# Mutating an antibody Fv against a bacterial glutathione S-transferase

The binder covers a patch of helices and loops on a glutathione S-transferase from Pseudomonadota. The surface mixes charged side chains with nonpolar ones such as proline, alanine and leucine.

Target sequence: MLKIWGRANSSNVKKALWAAEELSIPYENIPAGGAHGIVDSPEYRAINPNSRVPAIEDDGFALWESNTIVRYLAAKYGKSTLHIEDATKRASAEKWMDWTTSSIAGPFRDVFWNTVRLAPDQQDHAAKAKGLEACGEMFAIADAALAAEPYLSGSDFGVGDIPLGCFAYAWFEMPIKRPDHPHLLAWYERLKARPAYQKAVMTPLT

Starting Fv: VH: QVQLQESGPGLVKPSQTLSLTCTVSAYPITGSYYWNWIRQHPGKGLEWIGYISSAGTIRYNPSLKSRVTISRDTSKNQFSLKLSSVTAADTAVYYCARETFVESDESWGQGTTLTVSS VL: DIQMTQSPSSLSASVGDRVTITCRASQNVYDDVAWYQQKPGKVPKPLIYSDNKLYSGVPSRFSGSGSGTDFTLTISSLQPEDVATYFCHQLWVMPFTFGAGTKLELK

In silico complex, binder last:
């Protein structure tokens, strides 16, 4: 039985939940982190020493790092769906996963926390503004790629689409001014049609 | 061209719950945009109440959060406002509106007057 | 909450006059300001978005300017049909707040 630890409103946890749903893997989601706590306990730190979510356990195999979890699930369970066998095509898709972590996650947190998550009197609106500018520039890179291909993974949906897709939901659902990114929007609309995306990613922003 | 129309009782007694419905035509409320409730008090001006987004995300004005509920019925292409424990201070014209926050495409309903009176 | 302070609260002007209405935000709202026109007995109508961009069908005599905390709506040459109350509105952070309005009348 696959176990996935993490609060369902975390973009990184959504990567694992969405991958599991796309692959039709039976799993148990165990709330953790934020208000749910437990991530600082000795028991949780034996699974993930960073005290962060997500983490998984798959028949006794423990793993952390959300992008690595997505790749693991795809390789083990998704030969015909998410996983990309050709090394060149796989690398071209997987760069978007790493890029999302290195280039989107930080600025996005500044926007999301200062729009949705923090109480109004705790919000840093200058950080929100800088985050919006940075996200707009980074999303423009993805938009340009999606002018040429319907997915970040290429002609078909794959692992390369999972990380950014989790951020894209919140990006398009937050009450913010967004630059015009028509190919990114079209890609987001394609993701919204997926039952797994609807179930795992398209949840209330909290 | 999208059109929004408010409907509701017009008169509500103090301490009761008002219930308003906005019927949207020519555009699906699940398509895009933000579906807002806004009210205009006599002499006090305009107050944003809250919205429900195309994906069902709900946000409220903190001043009303404890008394307000916004919901939708996608099969009827409608979204609704309930405001509990009303007082005379809730007497206003209530509008529904479609907003984008980023584009020039915004539409308002014609408004419905709600009076809170014994 | 961000307070939007409009001035003046009312004014009278003659046809052909240049009219300015100001709006000050209690904190930086960047360019996320809109202006609305409400004629007597009518619903508010969007006029300007993103500080200085006109909605489709809005006459070119209307313009918006400013940034940060200080914003101005200008009517370059007042027309009789411009008699209305004008509101500013910030869309930067929730709750999205409105100015109290400026009532414009013909002299």
């Amino acid at each position: 039985m696959l176990k996935i630890w993490g609060r369902a409103n975390s973009s990184n946890v959504k990567k694992a939940l969405w991958a599991a749903e796309e692959l039709s893997i039976p799993y148990e989601n165990i709330p953790a982190g934020g208000a749910h706590g437990i991530v600082d306990s000795p028991e949780y730190r034996a699974i993930n020493p960073n005290s962060r979510v997500p983490a998984i356990e798959d028949d006794g195999f423990a793993l952390w790092e959300s992008n690595t979890i997505v790749r693991y699930l795809a390789a083990k369970y998704g030969k015909s769906t998410l996983h990309i066998e050709d090394a060149t095509k796989r690398a071209s898709a997987e760069k978007w996963m790493d890029w999302t972590t290195s280039s989107i996650a930080g600025p996005f947190r500044d926007v999301f926390w200062n729009t949705v998550r923090l109480a109004p009197d705790q919000q840093d609106h200058a950080a929100k503004a800088k985050g919006l500018e940075a996200c707009g520039e980074m999303f423009a890179i993805a938009d340009a790629a999606l002018a040429a291909e319907p997915y970040l993974s290429g002609s078909d949906f794959g692992v390369g689409d999972i990380p950014l897709g989790c951020f894209a939901y919140a990006w398009f659902e937050m009450p913010i001014k967004r630059p015009d990114h028509p190919h990114l929007l079209a890609w987001y609309e394609r993701l919204k049609a997926r039952p797994a995306y609807q179930k795992a990613v398209m949840t209330p922003l909290t | 061209q999208v059109q929004l129309q408010e409907s509701g009782p017009g008169l509500v007694k103090p301490s009761q719950t008002l219930s308003l419905t906005c019927t949207v035509s020519a555009y699906p409320i699940t398509g895009s945009y933000y579906w807002n409730w806004i009210r205009q008090h006599p002499g006090k001006g305009l107050e944003w109440i809250g919205y429900i987004s195309s994906a069902g995300t709900i946000r409220y004005n903190p001043s009303l959060k404890s008394r307000v509920t916004i919901s939708r019925d996608t099969s009827k292409n409608q979204f609704s406002l309930k405001l509990s424990s009303v007082t005379a201070a809730d007497t206003a014209v209530y509008y529904c509106a479609r907003e984008t926050f980023v584009e020039s495409d915004e539409s308002w309903g014609q408004g419905t007057t709600l009076t809170v009176s014994s | 909450d961000i307070q939007m302070t409009q001035s003046p609260s009312s004014l009278s002007a003659s046809v052909g006059d240049r009219v300015t209405i100001t709006c000050r935000a209690s904190q930086n709202v960047y360019d996320d300001v809109a202006w609305y026109q409400q004629k007597p007995g009518k619903v508010p109508k969007p006029l300007i978005y993103s500080d200085n961009k006109l909605y489709s069908g809005v006459p070119s005599r209307f313009s918006g300017s400013g940034s940060g905390t200080d914003f101005t709506l200008t009517i370059s040459s007042l027309q009789p049909e411009d008699v209305a109350t004008y509101f500013c509105h910030q869309l930067w952070v929730m709750p999205f707040t409105f100015g109290a309005g400026t009532k414009l009348e013909l002299k």

All structures and mutation effects here are computed predictions, not measurements. Binder residues carry the prefix VH or VL, and unprefixed residues belong to the target. Numbering runs sequentially along each chain and follows no antibody scheme. Each trial is built on the baseline, the best design so far, and compared with it.

## Trial 1: VH Y34->R + VL D31->E + VL S50->T

With VH Y34->R + VL D31->E + VL S50->T, the Fv is predicted to be a far poorer binder than the baseline. VH Y34 lies against E173 and hydrogen-bonds to the backbone of F172 and M174. VL D31 forms a salt bridge with K177, which VL S50 only grazes.

The mutant cannot be placed reliably on the target, so its contacts are unknown. Replacing a ring with a long, charged chain could disturb the backbone bonds, but this trial does not separate the three mutations. The starting design remains the baseline.

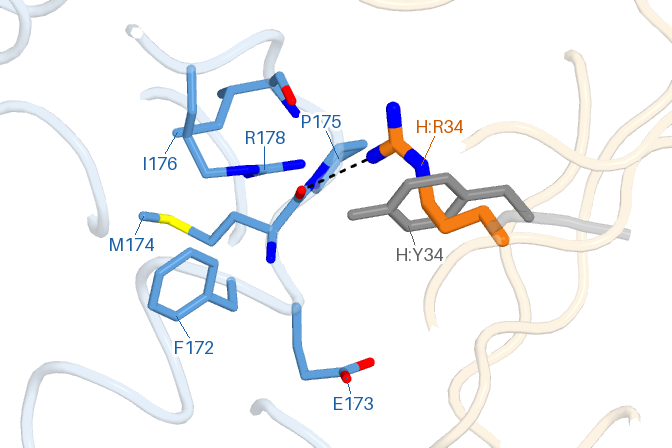
VH Y34->R, with the old side chain in gray, the new one in orange, and target residues including F172, E173 and M174 in blue. Throughout, dashed lines are the polar contacts of just the one model drawn; only those that persist from model to model count as bonds in the text.

## Trial 2: VH G31->D + VH S53->T + VH R59->K

Computed against the baseline, VH G31->D + VH S53->T + VH R59->K is strongly negative for binding. Beforehand, VH S53 hydrogen-bonds to E173, VH R59 bonds to the L205 backbone, and VH G31 just brushes K192.

No dependable bound structure emerges. Even conservative swaps alter geometry: threonine adds a methyl beside the hydroxyl, and lysine lacks arginine's broad array of donors. Either could spoil a hydrogen bond, though the new aspartate may also be responsible. All three are dropped.

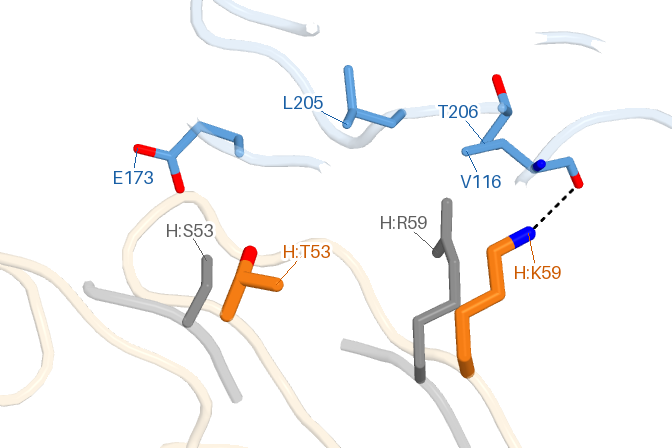
VH R59->K and VH S53->T with target residues V116, E173, L205 and T206.

## Trial 3: VH Y51->Q + VH S53->N + VH T100->A

Consider VH Y51->Q + VH S53->N + VH T100->A: predicted affinity falls far below the baseline's. The VH Y51 ring rests on P175, VH S53 bonds to E173, and VH T100 has marginal contact with R178.

Aromatic rings pair well with proline, and glutamine is plausibly a poor substitute. The mutant's position is too uncertain to confirm this or to judge the other two changes. The baseline stands.

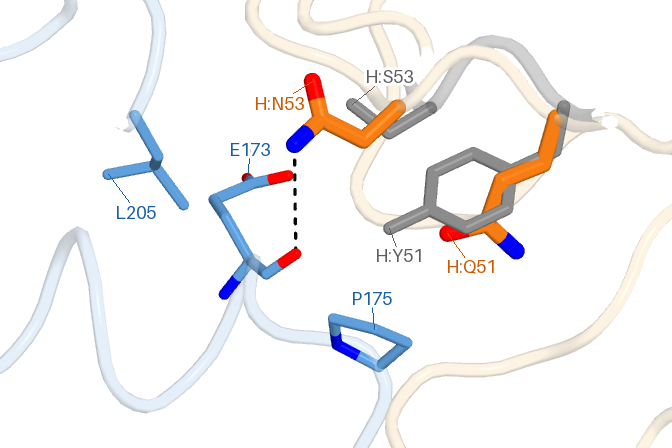
VH S53->N and VH Y51->Q with target residues E173, P175 and L205.

## Trial 4: VH Y34->H

The VH Y34->H mutation greatly boosts predicted affinity for the target. Histidine still lies against E173, but it hydrogen-bonds to the E173 backbone, whereas tyrosine reaches the backbone of F172 and M174.

Elsewhere, the binder's backbone gains hydrogen bonds from VH T30 to K192, VH A55 to E173 and VH T100 to R178. The smaller ring may let all three VH loops settle more snugly while keeping a polar contact of its own. This design becomes the baseline.

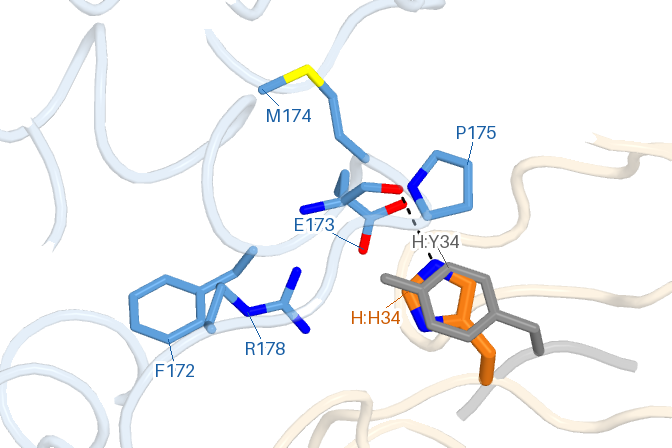
VH Y34->H with target residues F172, E173, M174, P175 and R178.

## Trial 5: VL S50->T

If you make VL S50->T, modelled binding stays about level with the baseline. Serine and threonine both merely skim K177, so the extra methyl seems to meet neither a partner nor an obstacle. That makes it an unlikely cause of the loss in trial 1, although the baseline differs. Serine stays.

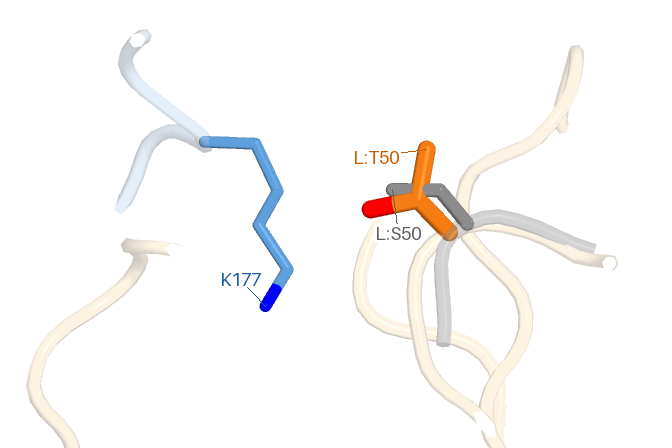
VL S50->T beside target residue K177.

## Trial 6: VH H34->R

VH H34->R gives what is expected to be a much poorer binder than the baseline. Histidine fits against E173 and bonds to its backbone, while the arginine variant has no trustworthy placement.

A nearby glutamate is evidently not enough to make arginine welcome. Taken together, histidine, tyrosine and arginine suggest a confined site that suits a compact polar ring, and arginine may well contribute to the loss in trial 1. Histidine is retained.

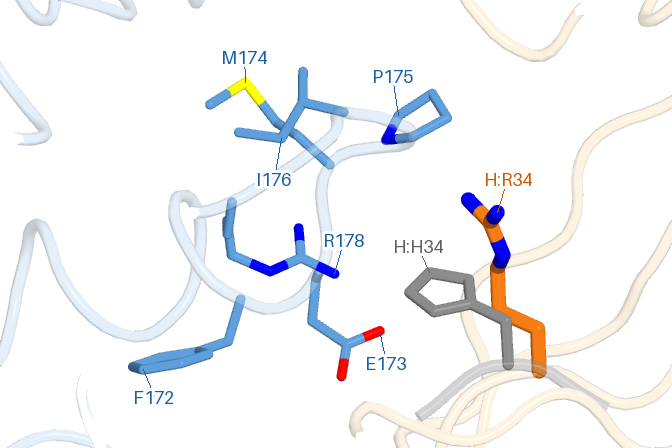
VH H34->R with target residues including F172, E173, M174 and P175.

## Trial 7: VH S54->R

The computed outcome of VH S54->R, set against the baseline, is negative for binding. Serine hydrogen-bonds to both E173 and K192. Arginine makes a salt bridge with E173 and a hydrogen bond to Y188, but brings its positive charge close to K192.

The backbones of VH T30 and VH G31 lose their bonds to K192, and VH H34 loses its packing against E173. A small neutral hydroxyl probably suits a spot between opposite charges better. The mutation is discarded.

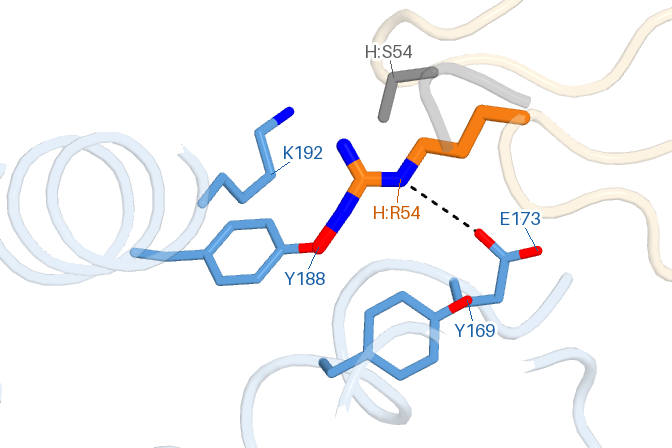
VH S54->R with target residues Y169, E173, Y188 and K192.

## Trial 8: VH G31->Y + VH S32->N + VL S50->H

Take VH G31->Y + VH S32->N + VL S50->H: relative to the baseline, modelled affinity is sharply lowered. VH Y31 keeps the backbone bond to K192, and VL H50 makes fuller contact with K177. VH N32, however, trades serine's hydrogen bond to E189 for glancing contacts.

VH T100 and VH F101 also lose their backbone bonds to R178. The added packing apparently cannot offset the lost polar contacts, though no single mutation can be blamed. None is kept.

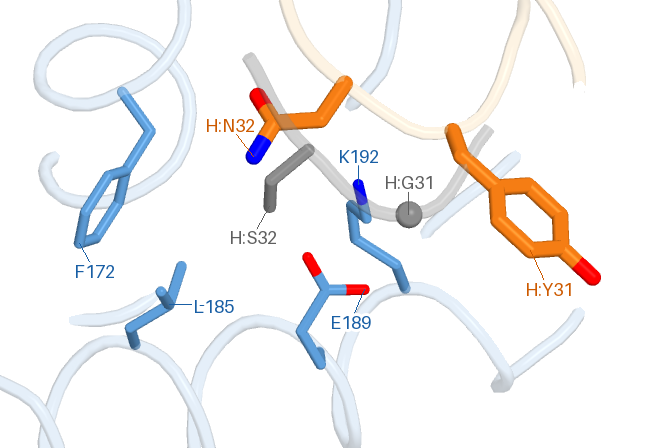
VH S32->N and VH G31->Y with target residues F172, L185, E189 and K192.

## Trial 9: VH S32->Q + VH T57->H + VH F101->I

The combination VH S32->Q + VH T57->H + VH F101->I compromises predicted affinity. VH T57 hardly reaches E173, whereas VH H57 nestles against Y169, E173, P204 and L205 and hydrogen-bonds to Y169 and the T203 backbone.

VH Q32 gives up the E189 bond and leans on L185. VH I101 still covers P175 and I176 but loses the backbone pairing with R178. The backbone bonds of VH T30 and VH T100 disappear too, along with VH H34's packing. Richer contact at one position seems not to repay losses across the interface, and the baseline is unchanged.

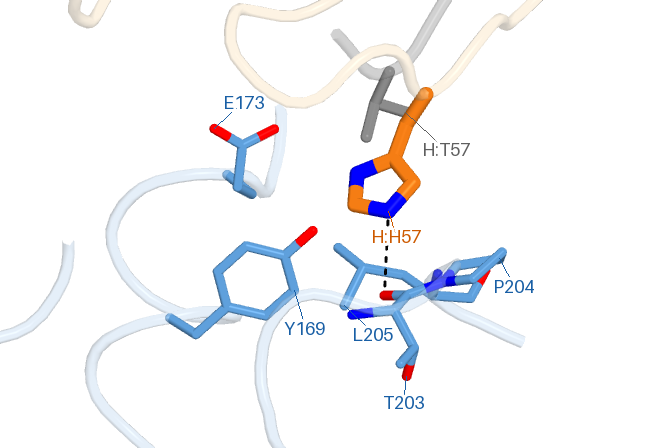
VH T57->H with target residues Y169, E173, T203, P204 and L205.

## Trial 10: VL Y30->H

Make VL Y30->H, and predicted binding goes down. Tyrosine lies across H125 and A129 on a target helix and hydrogen-bonds to the A126 backbone. Histidine keeps only the A129 contact, and VH G31 also loses its bond to K192.

The same swap that helps at VH position 34 appears here to leave the side chain too short to span the helix surface. Tyrosine stays.

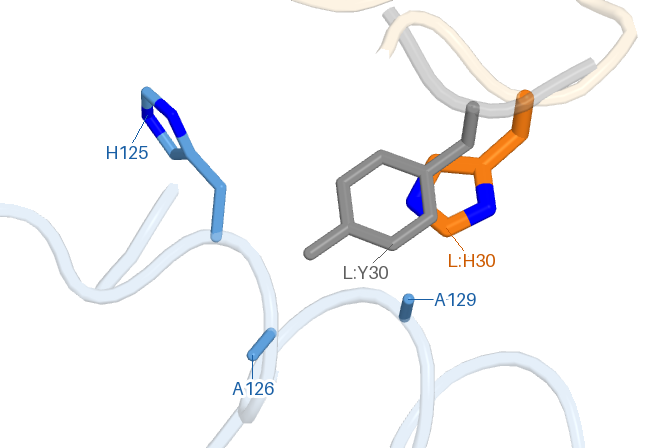
VL Y30->H with target residues H125, A126 and A129.

## Trial 11: VH F101->Q + VL Y30->I + VL W92->H

With VH F101->Q + VL Y30->I + VL W92->H, the prediction is a far weaker binder than the baseline. VH F101 covers P175 and I176, and VL Y30 spans H125 and A129. VL W92 spreads over H125, K128, A129 and L132, with hydrogen bonds to H125 and K128.

The bound arrangement of the mutant is unresolved. Replacing three large aromatics plausibly removes much of the nonpolar contact, but their individual shares are unknown. All three are reverted.

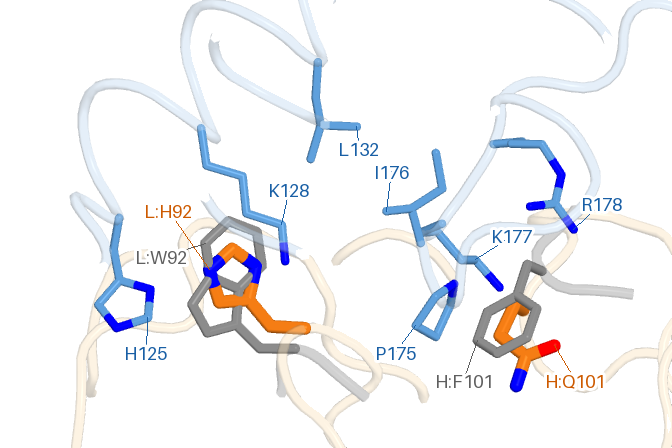
VL W92->H and VH F101->Q with target residues including H125, K128, L132, P175 and I176.

## Trial 12: VH Y27->W + VH S32->D + VL D32->E

Against the baseline, VH Y27->W + VH S32->D + VL D32->E computes as heavily negative for binding. VH Y27 grazes E189, and tryptophan finds no lasting contact. VH D32 replaces a hydrogen bond to E189 with a like charge beside it. VL E32 still touches K177 but loses the salt bridge.

The VH T30 bond to K192 and VH H34's packing also vanish. Charge repulsion and a misplaced carboxylate are both plausible causes. The baseline holds.

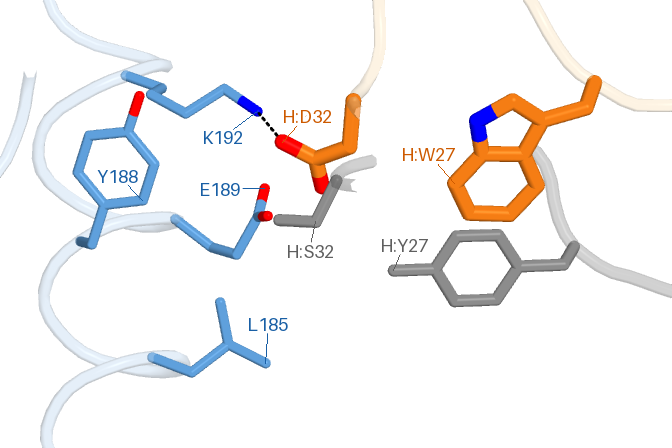
VH S32->D and VH Y27->W with target residues L185, Y188, E189 and K192.

## Trial 13: VH A55->G + VH E99->M + VL M94->L

Consider VH A55->G + VH E99->M + VL M94->L: expected affinity is raised over the baseline. VH G55 keeps the backbone bond to E173 but sheds alanine's packing against Y169 and E173. VL L94 rests on P175 as methionine does, while VL F96 loses contact with that proline. Neither residue at VH position 99 steadily touches the target.

These contacts do not explain the gain, and no one mutation can take the credit. All three carry forward into the new baseline.

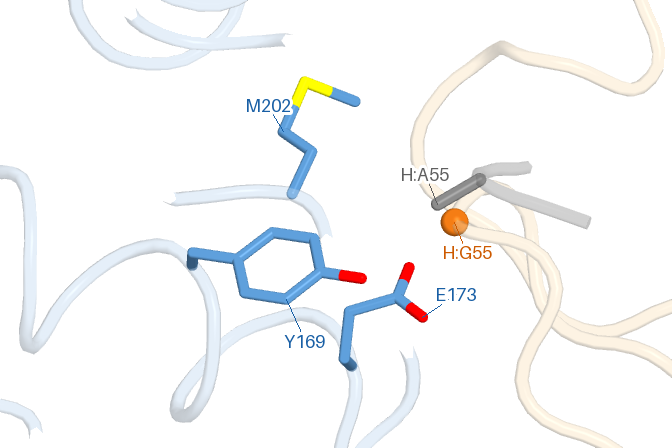
VH A55->G with target residues Y169, E173 and M202.

## Trial 14: VH E103->P

The VH E103->P mutation leaves computed affinity essentially unchanged. A faint contact with K177 gives way to a faint one with D180. The glutamate has no salt bridge with the target to lose, which may explain the tolerance. The baseline keeps VH E103.

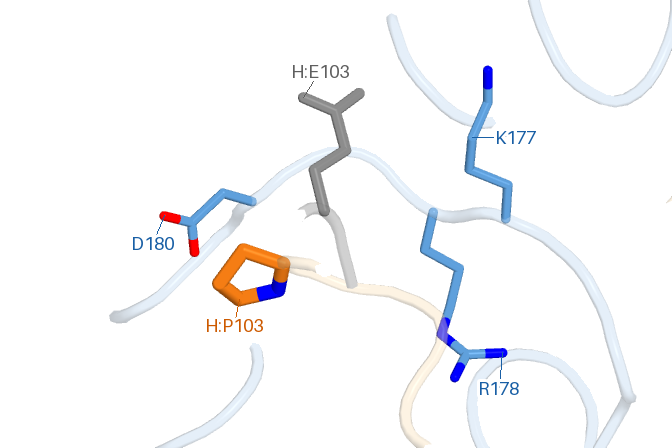
VH E103->P with target residues K177, R178 and D180.

## Trial 15: VH S54->N + VL S50->R + VL L94->G

If you make VH S54->N + VL S50->R + VL L94->G, predicted binding drops steeply. VH N54 loses serine's hydrogen bond to E173, and VL G94 has no side chain to cover P175. VL R50 presses against the similarly charged K177, which serine only skims.

VH T57 gains a bond to E173 and VL F96 returns to P175, but VH H34's packing and the backbone bonds to R178 are lost. Any of the three mutations could contribute, and none is adopted.

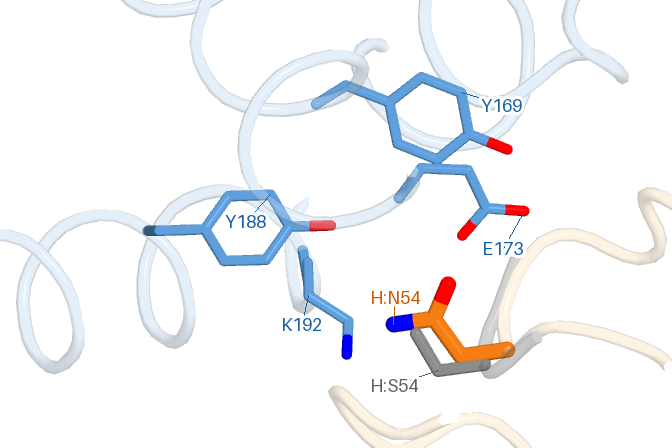
VH S54->N with target residues Y169, E173, Y188 and K192.

## Final design: VH Y34->H + VH A55->G + VH E99->M + VL M94->L

The best design is the baseline from trial 13. It is predicted to bind far better than the start, with a confidently modelled interface.

Final Fv: VH: QVQLQESGPGLVKPSQTLSLTCTVSAYPITGSYHWNWIRQHPGKGLEWIGYISSGGTIRYNPSLKSRVTISRDTSKNQFSLKLSSVTAADTAVYYCARMTFVESDESWGQGTTLTVSS VL: DIQMTQSPSSLSASVGDRVTITCRASQNVYDDVAWYQQKPGKVPKPLIYSDNKLYSGVPSRFSGSGSGTDFTLTISSLQPEDVATYFCHQLWVLPFTFGAGTKLELK

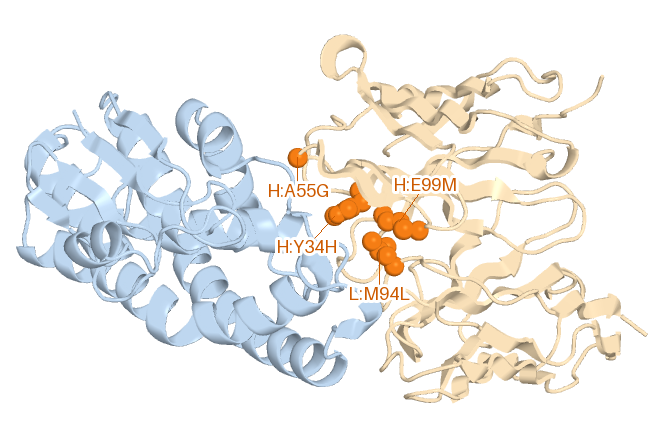
The whole final complex, with the target in pale blue, the binder in pale orange and side chains that differ from the start as orange spheres.

## What this target wants from a binder

The predictions favor compact polar residues facing E173, E189 and K192. VH H34 is the one isolated improvement, and serines at VH positions 32, 53 and 54 supply hydrogen bonds around it. Binder backbone bonds to K192 and R178 accompany the largest gain and often vanish in poorer designs.

On the nonpolar surfaces, they favor aromatic and aliphatic cover: VH Y51, VH F101 and VL L94 around P175, and VL Y30 and VL W92 along the H125 helix. VL D31 and VL D32 pair with K177, and VH R59 bonds to the L205 backbone. Apart from VL Y30, these preferences rest on contacts and combined mutations.

The predictions argue against arginine at VH positions 34 and 54 and against shortening VL Y30. More tentatively, they disfavor an acid beside E189 and longer acids facing K177. The peripheral swaps VL S50->T and VH E103->P are tolerated but bring no predicted gain.